# Mutating an antibody Fv against an Actinomadura DUF3024 protein

The target was a DUF3024 domain-containing protein from Actinomadura. Its site consisted of several strands and an adjoining glycine-rich loop.

Target sequence: MGMRFGGHADTAERPAPSNERRVHLDALRDAVQARQELACGMVERRGVTWVSVVGVGGTRRLVEVGCDYGRSTWWFTWSDGRPIVPARDVHRAVDVLIRELAGT

Starting Fv: VH: EVQLVQSGAEVKKPGASVKVSCKASGYTLTDHDMHWVRQAPGQGLEWIGGILPEAGIRIYRRKFQGRVTMTADTSTSTVYMELSSLRSEDTAVYYCAREGPEGNLYWGQGTLVTVSS VL: DVQVTQSPSSLSASVGDRVTITCRSSQSLLSSDGKNKLSWYLHKPGKAPQLLIYEASNRESGVPDRFSGSGSGTDFTLTISSLQPEDFATYYCMQNHYVLYTFGQGTKVEIK

The predicted pose of the binder on its target:
């Protein structure tokens, strides 16, 4: 830590905007990991973090999920930037990923 | 030349864990997926799971979910498979296998794991 | 989940015989790149499995030309045109089109 305010256990710090993106992606990763239909990992492309996802019952088709701010809230996004769902709707995001990746 | 060299045979009691290593040479470990396959006596080949390093993903067959962990150490070019809560039916030869660009597998020499009381 | 079923489970044949082993998948293995994601392996006791055929019909380097593969979609065949004494082994097909890789149950070839 050695950050800015107190020690490592001090979580009262206000997150930076880019830090909030990672918080949302971490929440998505955790929610995906709880589902047997999907497998996921965290990857970094040119300094930008993504959640990589495959359908366990599907083909080896991989998607990379990002998170961008727009319309006054954070959105999970496809790799091309198109919005999926608001980032607060983590379970909806997981349902969309299962529909997209499970099966063909 | 690409080589996969696995750790030596193990004898374990039921309930224990085993960690098998697979040292890769002749290629960069993260450029290819790595799989683990086993064969119990008198049985066929059974895929256990794999590491997809470009995607940062580990995938395990459901019957092993919760008992298997696959890891990689790029500094030593070694992958590991750890299987916990061992039972007698886990007695098998365990193979690591590198995936080629056509999805074909190239195998290590195998590691016999014997689980007996 | 994709099942891959081999036939027969075992066979006995003489040196020089033509041997045919089939592999049937419960779902198509033809990928969007036009390639069938099926491979054939030879496995002898005490040895690592050996790749024979990849992408259904491509012979691996160093594999004798008596081994050939064919088929597309769900039905695949490994043919040994003239069985040799060293071909005593168990043969497996494997699919890698779907995330969870699947082996056929194996075909044991015994030489009389």
């Amino acid at each position: 830590m050695g950050m800015r305010f107190g020690g490592h256990a001090d979580t009262a710090e206000r997150p930076a905007p880019s830090n909030e993106r990672r918080v949302h992606l971490d929440a998505l990763r955790d929610a995906v990991q709880a589902r047997q239909e999907l497998a996921c990992g965290m990857v970094e492309r040119r300094g930008v973090t993504w959640v990589s996802v495959v359908g366990v019952g599907g083909t080896r088709r991989l998607v990379e999920v990002g998170c961008d701010y727009g319309r006054s809230t954070w959105w999970f996004t496809w790799s091309d930037g198109r919005p999926i769902v608001p980032a607060r709707d983590v379970h909806r995001a997981v349902d969309v990923l299962i529909r997209e990746l499970a099966g063909t | 030349e690409v080589q996969l060299v696995q750790s030596g045979a193990e004898v374990k009691k039921p309930g224990a864990s085993v960690k098998v290593s697979c040292k890769a040479s002749g290629y960069t470990l993260t450029d290819h997926d790595m799989h683990w396959v086993r064969q119990a006596p008198g049985q066929g080949l059974e895929w256990i799971g794999g590491i997809l390093p470009e995607a940062g993903i580990r995938i395990y067959r459901r019957k092993f979910q919760g008992r298997v962990t696959m890891t990689a150490d790029t500094s030593t070019s070694t992958v590991y498979m750890e299987l916990s809560s061992l039972r007698s039916e886990d007695t098998a030869v365990y193979y690591c296998a590198r995936e080629g660009p056509e999805g074909n597998l190239y195998w290590g020499q195998g590691t016999l794991v014997t689980v007996s009381s | 989940d994709v099942q891959v079923t081999q036939s027969p489970s075992s066979l006995s044949a003489s040196v020089g015989d033509r041997v045919t082993i089939t592999c049937r998948s419960s779902q198509s293995l033809l990928s969007s790149d036009g390639k069938n994601k099926l491979s054939w392996y030879l496995h002898k006791p005490g040895k690592a499995p050996q790749l024979l055929i990849y992408e259904a019909s491509n012979r691996e380097s160093g594999v004798p030309d008596r081994f050939s593969g064919s088929g597309s979609g769900t039905d695949f065949t490994l043919t040994i045109s003239s069985l040799q004494p060293e071909d005593f082994a168990t043969y497996y097909c494997m699919q890698n089109h779907y995330v969870l890789y699947t082996f056929g149950q194996g075909t044991k070839v015994e030489i009389k």

The target's strands contributed Ala39 to Val43, Arg45, Ser52 to Gly55, Leu62 and Glu64, while its loop ran from Val56 to Arg60. Numbering is sequential along each chain and follows no antibody scheme. All structures and binding outcomes here were computed, not measured. Each variant was built on the best design so far, called the baseline, and compared with it.

## 1. Heavy-chain I57L

Heavy-chain Ile57, in CDR-H2, lay against target Ala39, Cys40, Ser52, Val53 and Val54. Leucine made no real difference to predicted binding and was not kept. It held on to only Cys40 and Val54, suggesting that partial hydrophobic coverage was enough in this setting.

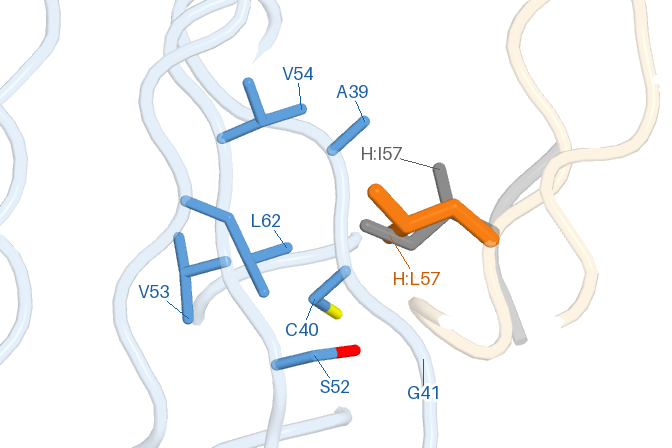
Heavy-chain I57L, with the old side chain gray, the new one orange, and target residues including Cys40 and Val54 blue. Only one of the repeated predictions is pictured each time, with dashes for its possible hydrogen bonds; some don't hold up in repeat predictions, and the text doesn't count them.

## 2. Heavy-chain I59W

In the same CDR, heavy-chain Ile59 only grazed target Ala39 and Val54. The tryptophan variant was expected to be a far weaker binder and was dropped. It could not be placed reliably on the target, so there were no new contacts to interpret. The bulky indole may simply have lacked room.

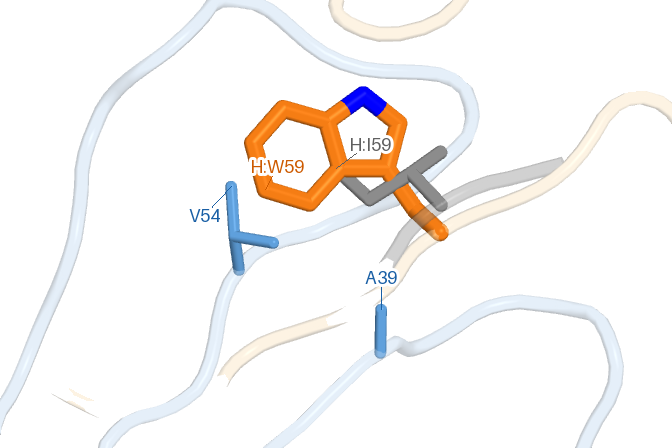
Heavy-chain I59W with target Ala39 and Val54.

## 3. Heavy-chain A55L

Heavy-chain Ala55, in CDR-H2, made a backbone hydrogen bond to target Ser52 and touched Leu62. With leucine, the Fv was less likely to bind, by the model, so alanine stayed.

Both local contacts survived, but heavy-chain Glu54 lost its salt bridge and backbone hydrogen bond to target Arg45, and heavy-chain Ile57 left target Val53. The branched, nonpolar side chain probably disturbed its neighbours while adding nothing in return.

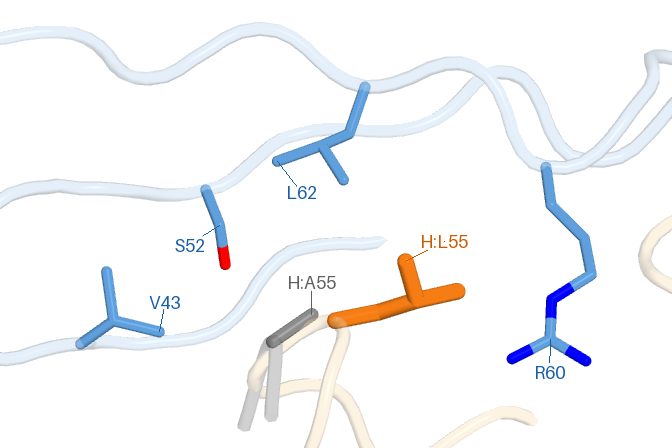
Heavy-chain A55L with target Val43, Ser52, Arg60 and Leu62.

## 4. Light-chain V99T

Light-chain Val99, in CDR-L3, rested against target Val56 and Arg60 and shared a backbone-to-backbone hydrogen bond with Gly58. Threonine left the prediction about level and was not adopted. It kept those contacts and added hydrogen bonds to the target backbone at Gly55, Gly58 and Thr59. These may only have repaid the cost of taking water away from its hydroxyl.

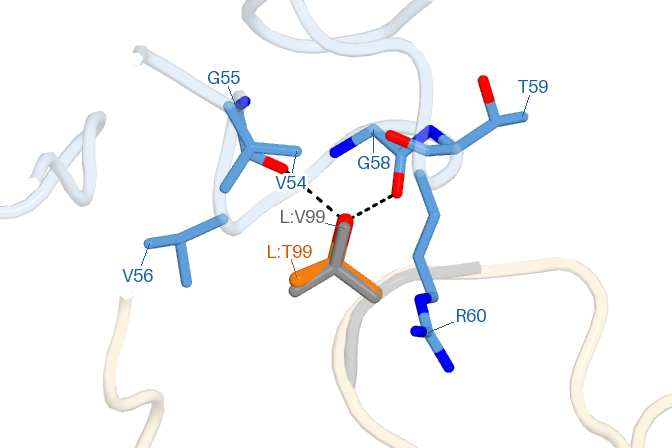
Light-chain V99T with target Gly55, Val56, Gly58, Thr59 and Arg60.

## 5. Heavy-chain R58I

Heavy-chain Arg58, in CDR-H2, had only a marginal contact with target Ala39. Replacing it with isoleucine gave a predicted gain, and this variant became the baseline.

Isoleucine made no consistent contact with the target, so contacts did not explain the gain. Removing a positive charge near an arginine-bearing site might have helped, or the beta-branched residue might have steadied CDR-H2.

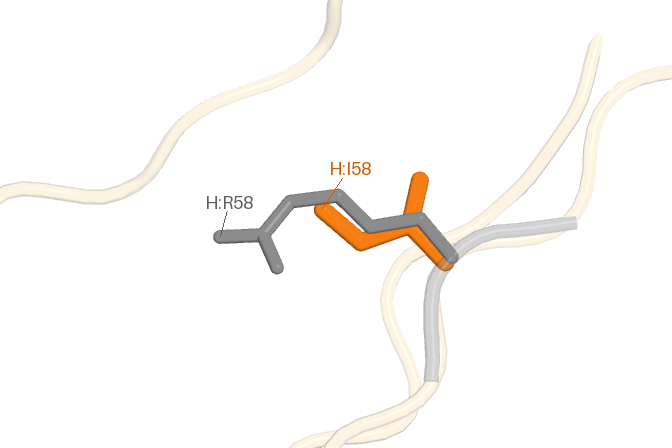
Heavy-chain R58I, with no target residue near enough to be drawn.

## 6. Light-chain Y98S

Light-chain Tyr98, in CDR-L3, covered target Gly58 and Thr59. Serine brought a large predicted loss and was discarded.

The small side chain merely brushed target Gly57, Gly58 and Arg60, and the Fv shifted. Light-chain Val99 lost its backbone bond to target Gly58 and heavy-chain Ile57 came off target Val53, although heavy-chain Ile59 reached target Ala39. Serine was probably too small to keep CDR-L3 seated against the loop.

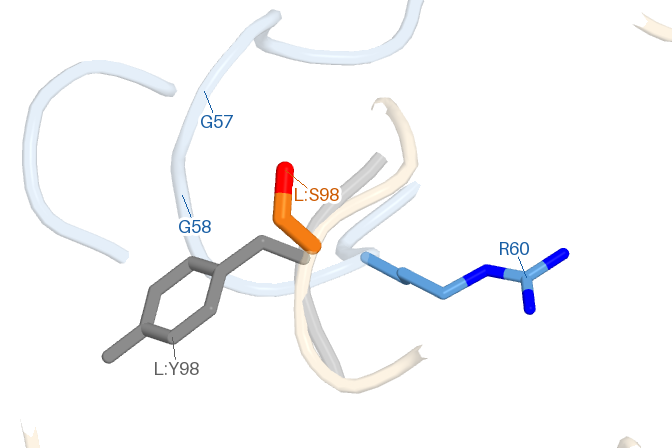
Light-chain Y98S with target Gly57, Gly58 and Arg60, the old binder overlaid on the new pose.

## 7. Heavy-chain A55H

Heavy-chain Ala55 still had its backbone bond to target Ser52 and its contact with Leu62. The histidine variant was expected to be a stronger binder and was carried forward.

Histidine hydrogen-bonded to target Ser52 and packed against both Ser52 and Leu62. Heavy-chain Glu54 gave up its backbone bond to target Arg45, and heavy-chain Ile57 lost target Ala39 and Val53. A flat ring with polar nitrogens plausibly suited this half-polar, half-hydrophobic patch better than leucine had, enough to outweigh those losses.

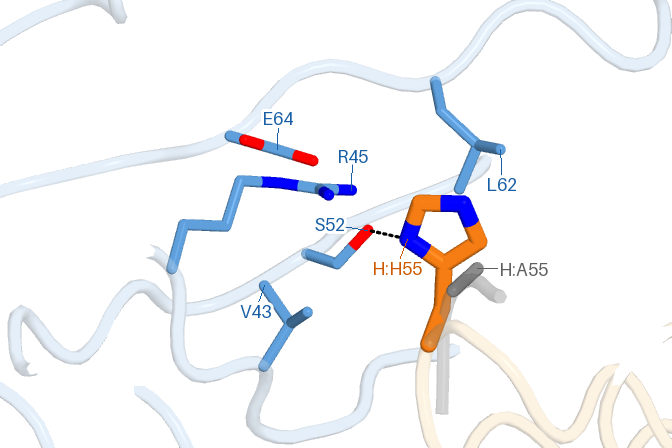
Heavy-chain A55H with target Arg45, Ser52, Leu62 and Glu64.

## 8. Heavy-chain I57L

On the updated baseline, heavy-chain Ile57 touched target Cys40, Ser52 and Val54. This time leucine produced a predicted loss, and isoleucine was retained.

Leucine contacted target Ala39, Cys40 and Val54, but heavy-chain His55 lost both its hydrogen bond and its packing with target Ser52. Heavy-chain Glu54 also traded its salt bridge to target Arg45 for a backbone bond. The once-neutral mutation likely became costly because there was now a histidine interaction to disrupt.

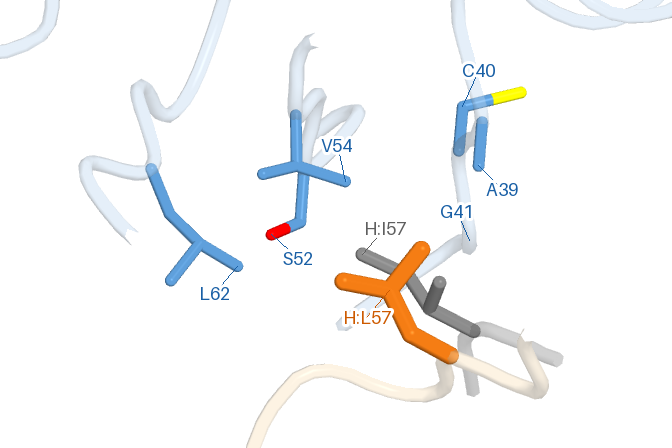
Heavy-chain I57L with target Ala39, Cys40, Ser52 and Val54.

## 9. Heavy-chain G56N

Heavy-chain Gly56, in CDR-H2, scarcely reached target Cys40 and Gly41. Asparagine made the Fv more likely to bind, by the model, and joined the baseline.

It hydrogen-bonded to the backbone of target Met42, and heavy-chain Ile57 regained target Ala39. An amide is a good partner for exposed backbone groups on a strand, so the added bond was a likely source of the gain.

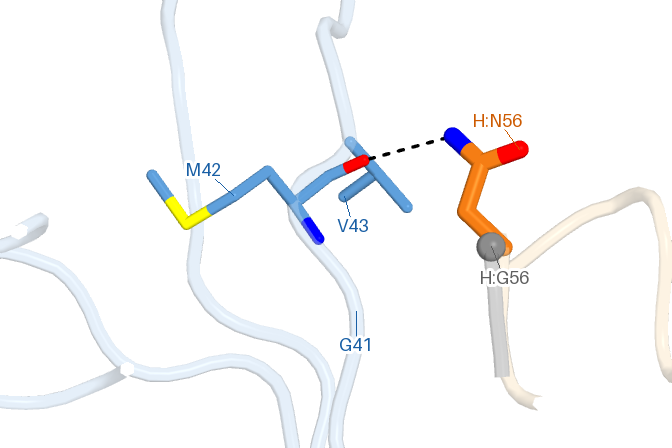
Heavy-chain G56N with target Gly41, Met42 and Val43.

## 10. Light-chain V99T

Light-chain Val99 still sat against target Val56 and Arg60, with its backbone bonded to Gly58. Predicted binding again hardly moved, and valine stayed. Threonine added bonds to the target backbone at Gly55 and Gly57 but lost the Val56 contact, while light-chain Leu100 picked up target Gly57. The polar gains seemed to be offset by desolvation and lost packing.

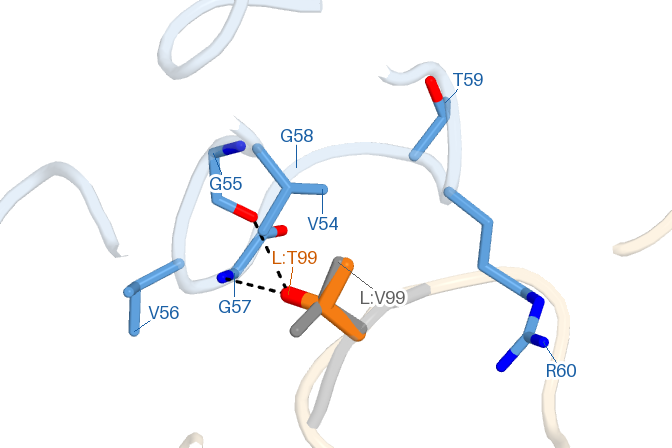
Light-chain V99T with the target stretch from Val54 to Arg60.

## 11. Light-chain Y98N

Light-chain Tyr98 continued to lie over target Gly58 and Thr59. The asparagine variant was expected to bind about as well, and the baseline stood. Asparagine let go of target Thr59 but, unlike serine, stayed packed against Gly58. This suggested that contact with the glycine mattered more than having an aromatic ring.

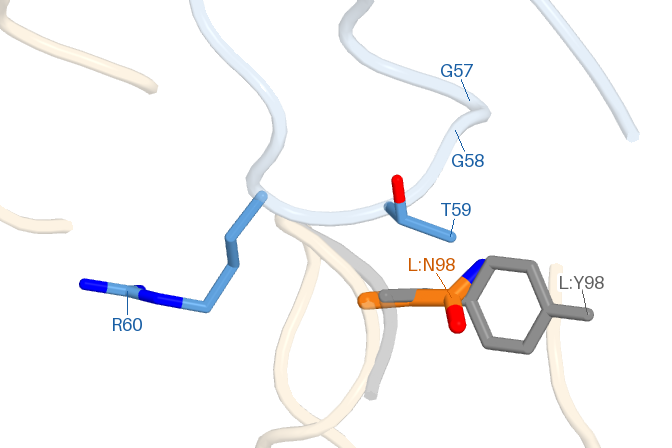
Light-chain Y98N with target Gly57, Gly58, Thr59 and Arg60.

## 12. Light-chain H97N

Light-chain His97, in CDR-L3, touched target Thr59 and by now shared a backbone-to-backbone hydrogen bond with Arg60. Asparagine gave neither a predicted gain nor a loss and was set aside. The Thr59 contact disappeared while the hydrogen bond remained, so this position probably worked mainly through its backbone.

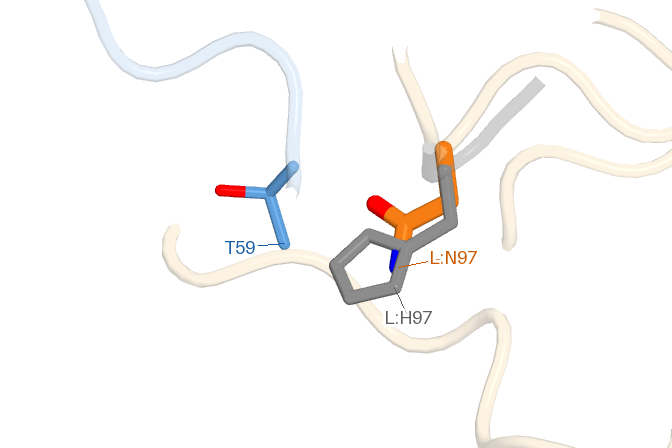
Light-chain H97N with target Thr59.

## 13. Heavy-chain D33E

Heavy-chain Asp33, in CDR-H1, formed a salt bridge with target Arg60. With glutamate, the Fv was about equally likely to bind, by the model, and aspartate remained. The bridge persisted, presumably because the flexible side chains could accommodate an extra methylene.

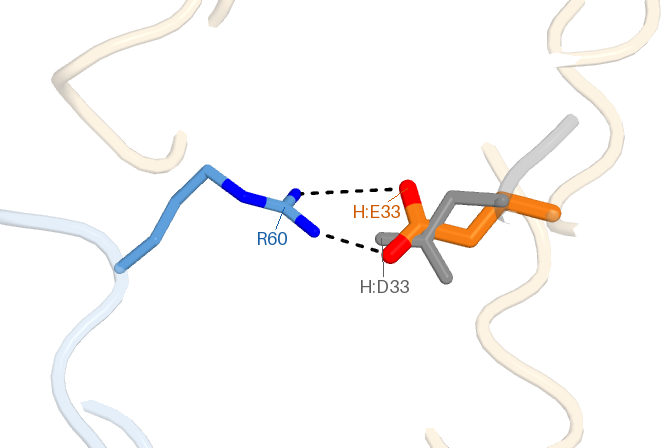
Heavy-chain D33E with target Arg60.

## 14. Heavy-chain G103V

Heavy-chain Gly103, in CDR-H3, lay just within reach of target Arg60. The prediction was essentially unchanged with valine, which was not kept. Valine also only skimmed the arginine, so its added bulk apparently found no useful surface.

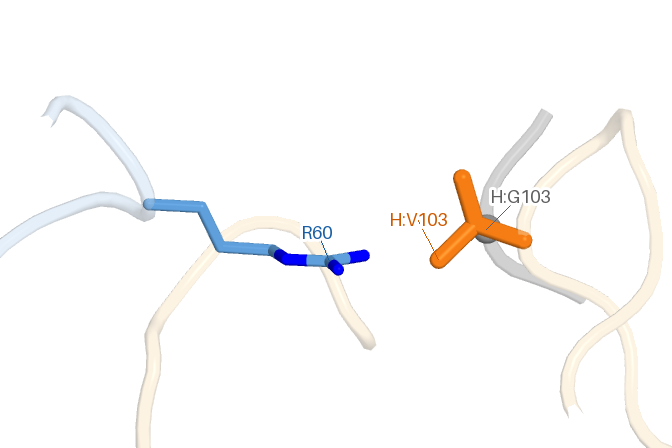
Heavy-chain G103V with target Arg60.

## 15. Heavy-chain D33S

Heavy-chain Asp33 was still paired with target Arg60. The serine variant was expected to be a weaker binder and was rejected. Serine made no lasting contact with the target. Since glutamate had been tolerated, the negative charge was probably what this position needed.

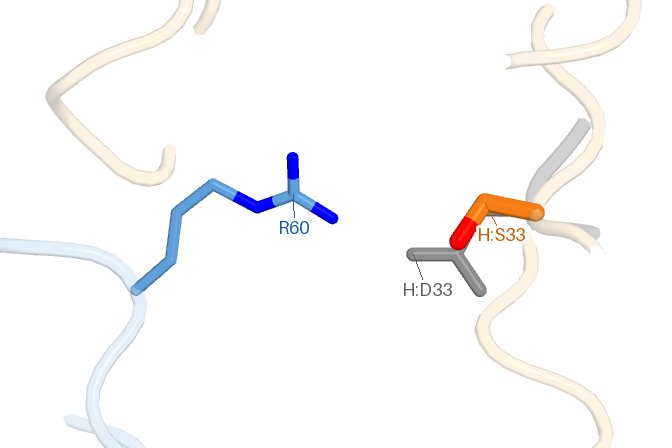
Heavy-chain D33S with target Arg60.

## The final design and what the predictions favored

The best design carried heavy-chain A55H+G56N+R58I with the light chain unchanged. It was expected to be a far stronger binder than the starting Fv, and its interface was modelled with confidence.

Final Fv: VH: EVQLVQSGAEVKKPGASVKVSCKASGYTLTDHDMHWVRQAPGQGLEWIGGILPEHNIIIYRRKFQGRVTMTADTSTSTVYMELSSLRSEDTAVYYCAREGPEGNLYWGQGTLVTVSS VL: DVQVTQSPSSLSASVGDRVTITCRSSQSLLSSDGKNKLSWYLHKPGKAPQLLIYEASNRESGVPDRFSGSGSGTDFTLTISSLQPEDFATYYCMQNHYVLYTFGQGTKVEIK

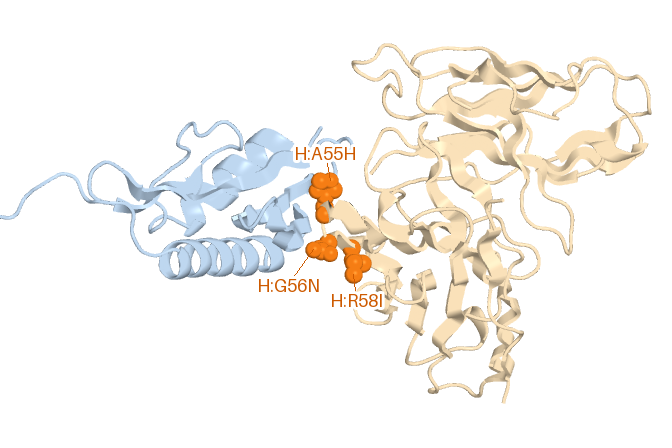
The final complex, with the target pale blue, the binder pale orange and the mutated side chains as orange spheres.

Around target Arg60, the predictions favored negative charge. Heavy-chain Asp33 and Glu99 formed salt bridges with it, while light-chain Tyr101 added packing and a hydrogen bond. Of these, only position 33 was varied, and either acid served.

Along the rest of the target loop, they favored a closely seated CDR-L3. That meant backbone hydrogen bonds from light-chain positions 97 and 99, and tyrosine or asparagine at 98 to cover target Gly58. Light-chain Val99 and Leu100 met target Val56, and extra hydrogen bonds from position 99 brought no predicted benefit.

On the strands, they favored heavy-chain His55 as a polar ring over target Ser52 and Leu62, heavy-chain Asn56 as an amide for the target Met42 backbone, and heavy-chain Ile57 for hydrophobic packing. Isoleucine was also preferred to arginine at heavy-chain position 58, apparently for indirect reasons. The choices to avoid were serine at light-chain 98 and tryptophan at heavy-chain 59 above all, followed on the heavy chain by serine at 33, leucine at 55 and, once His55 was present, leucine at 57.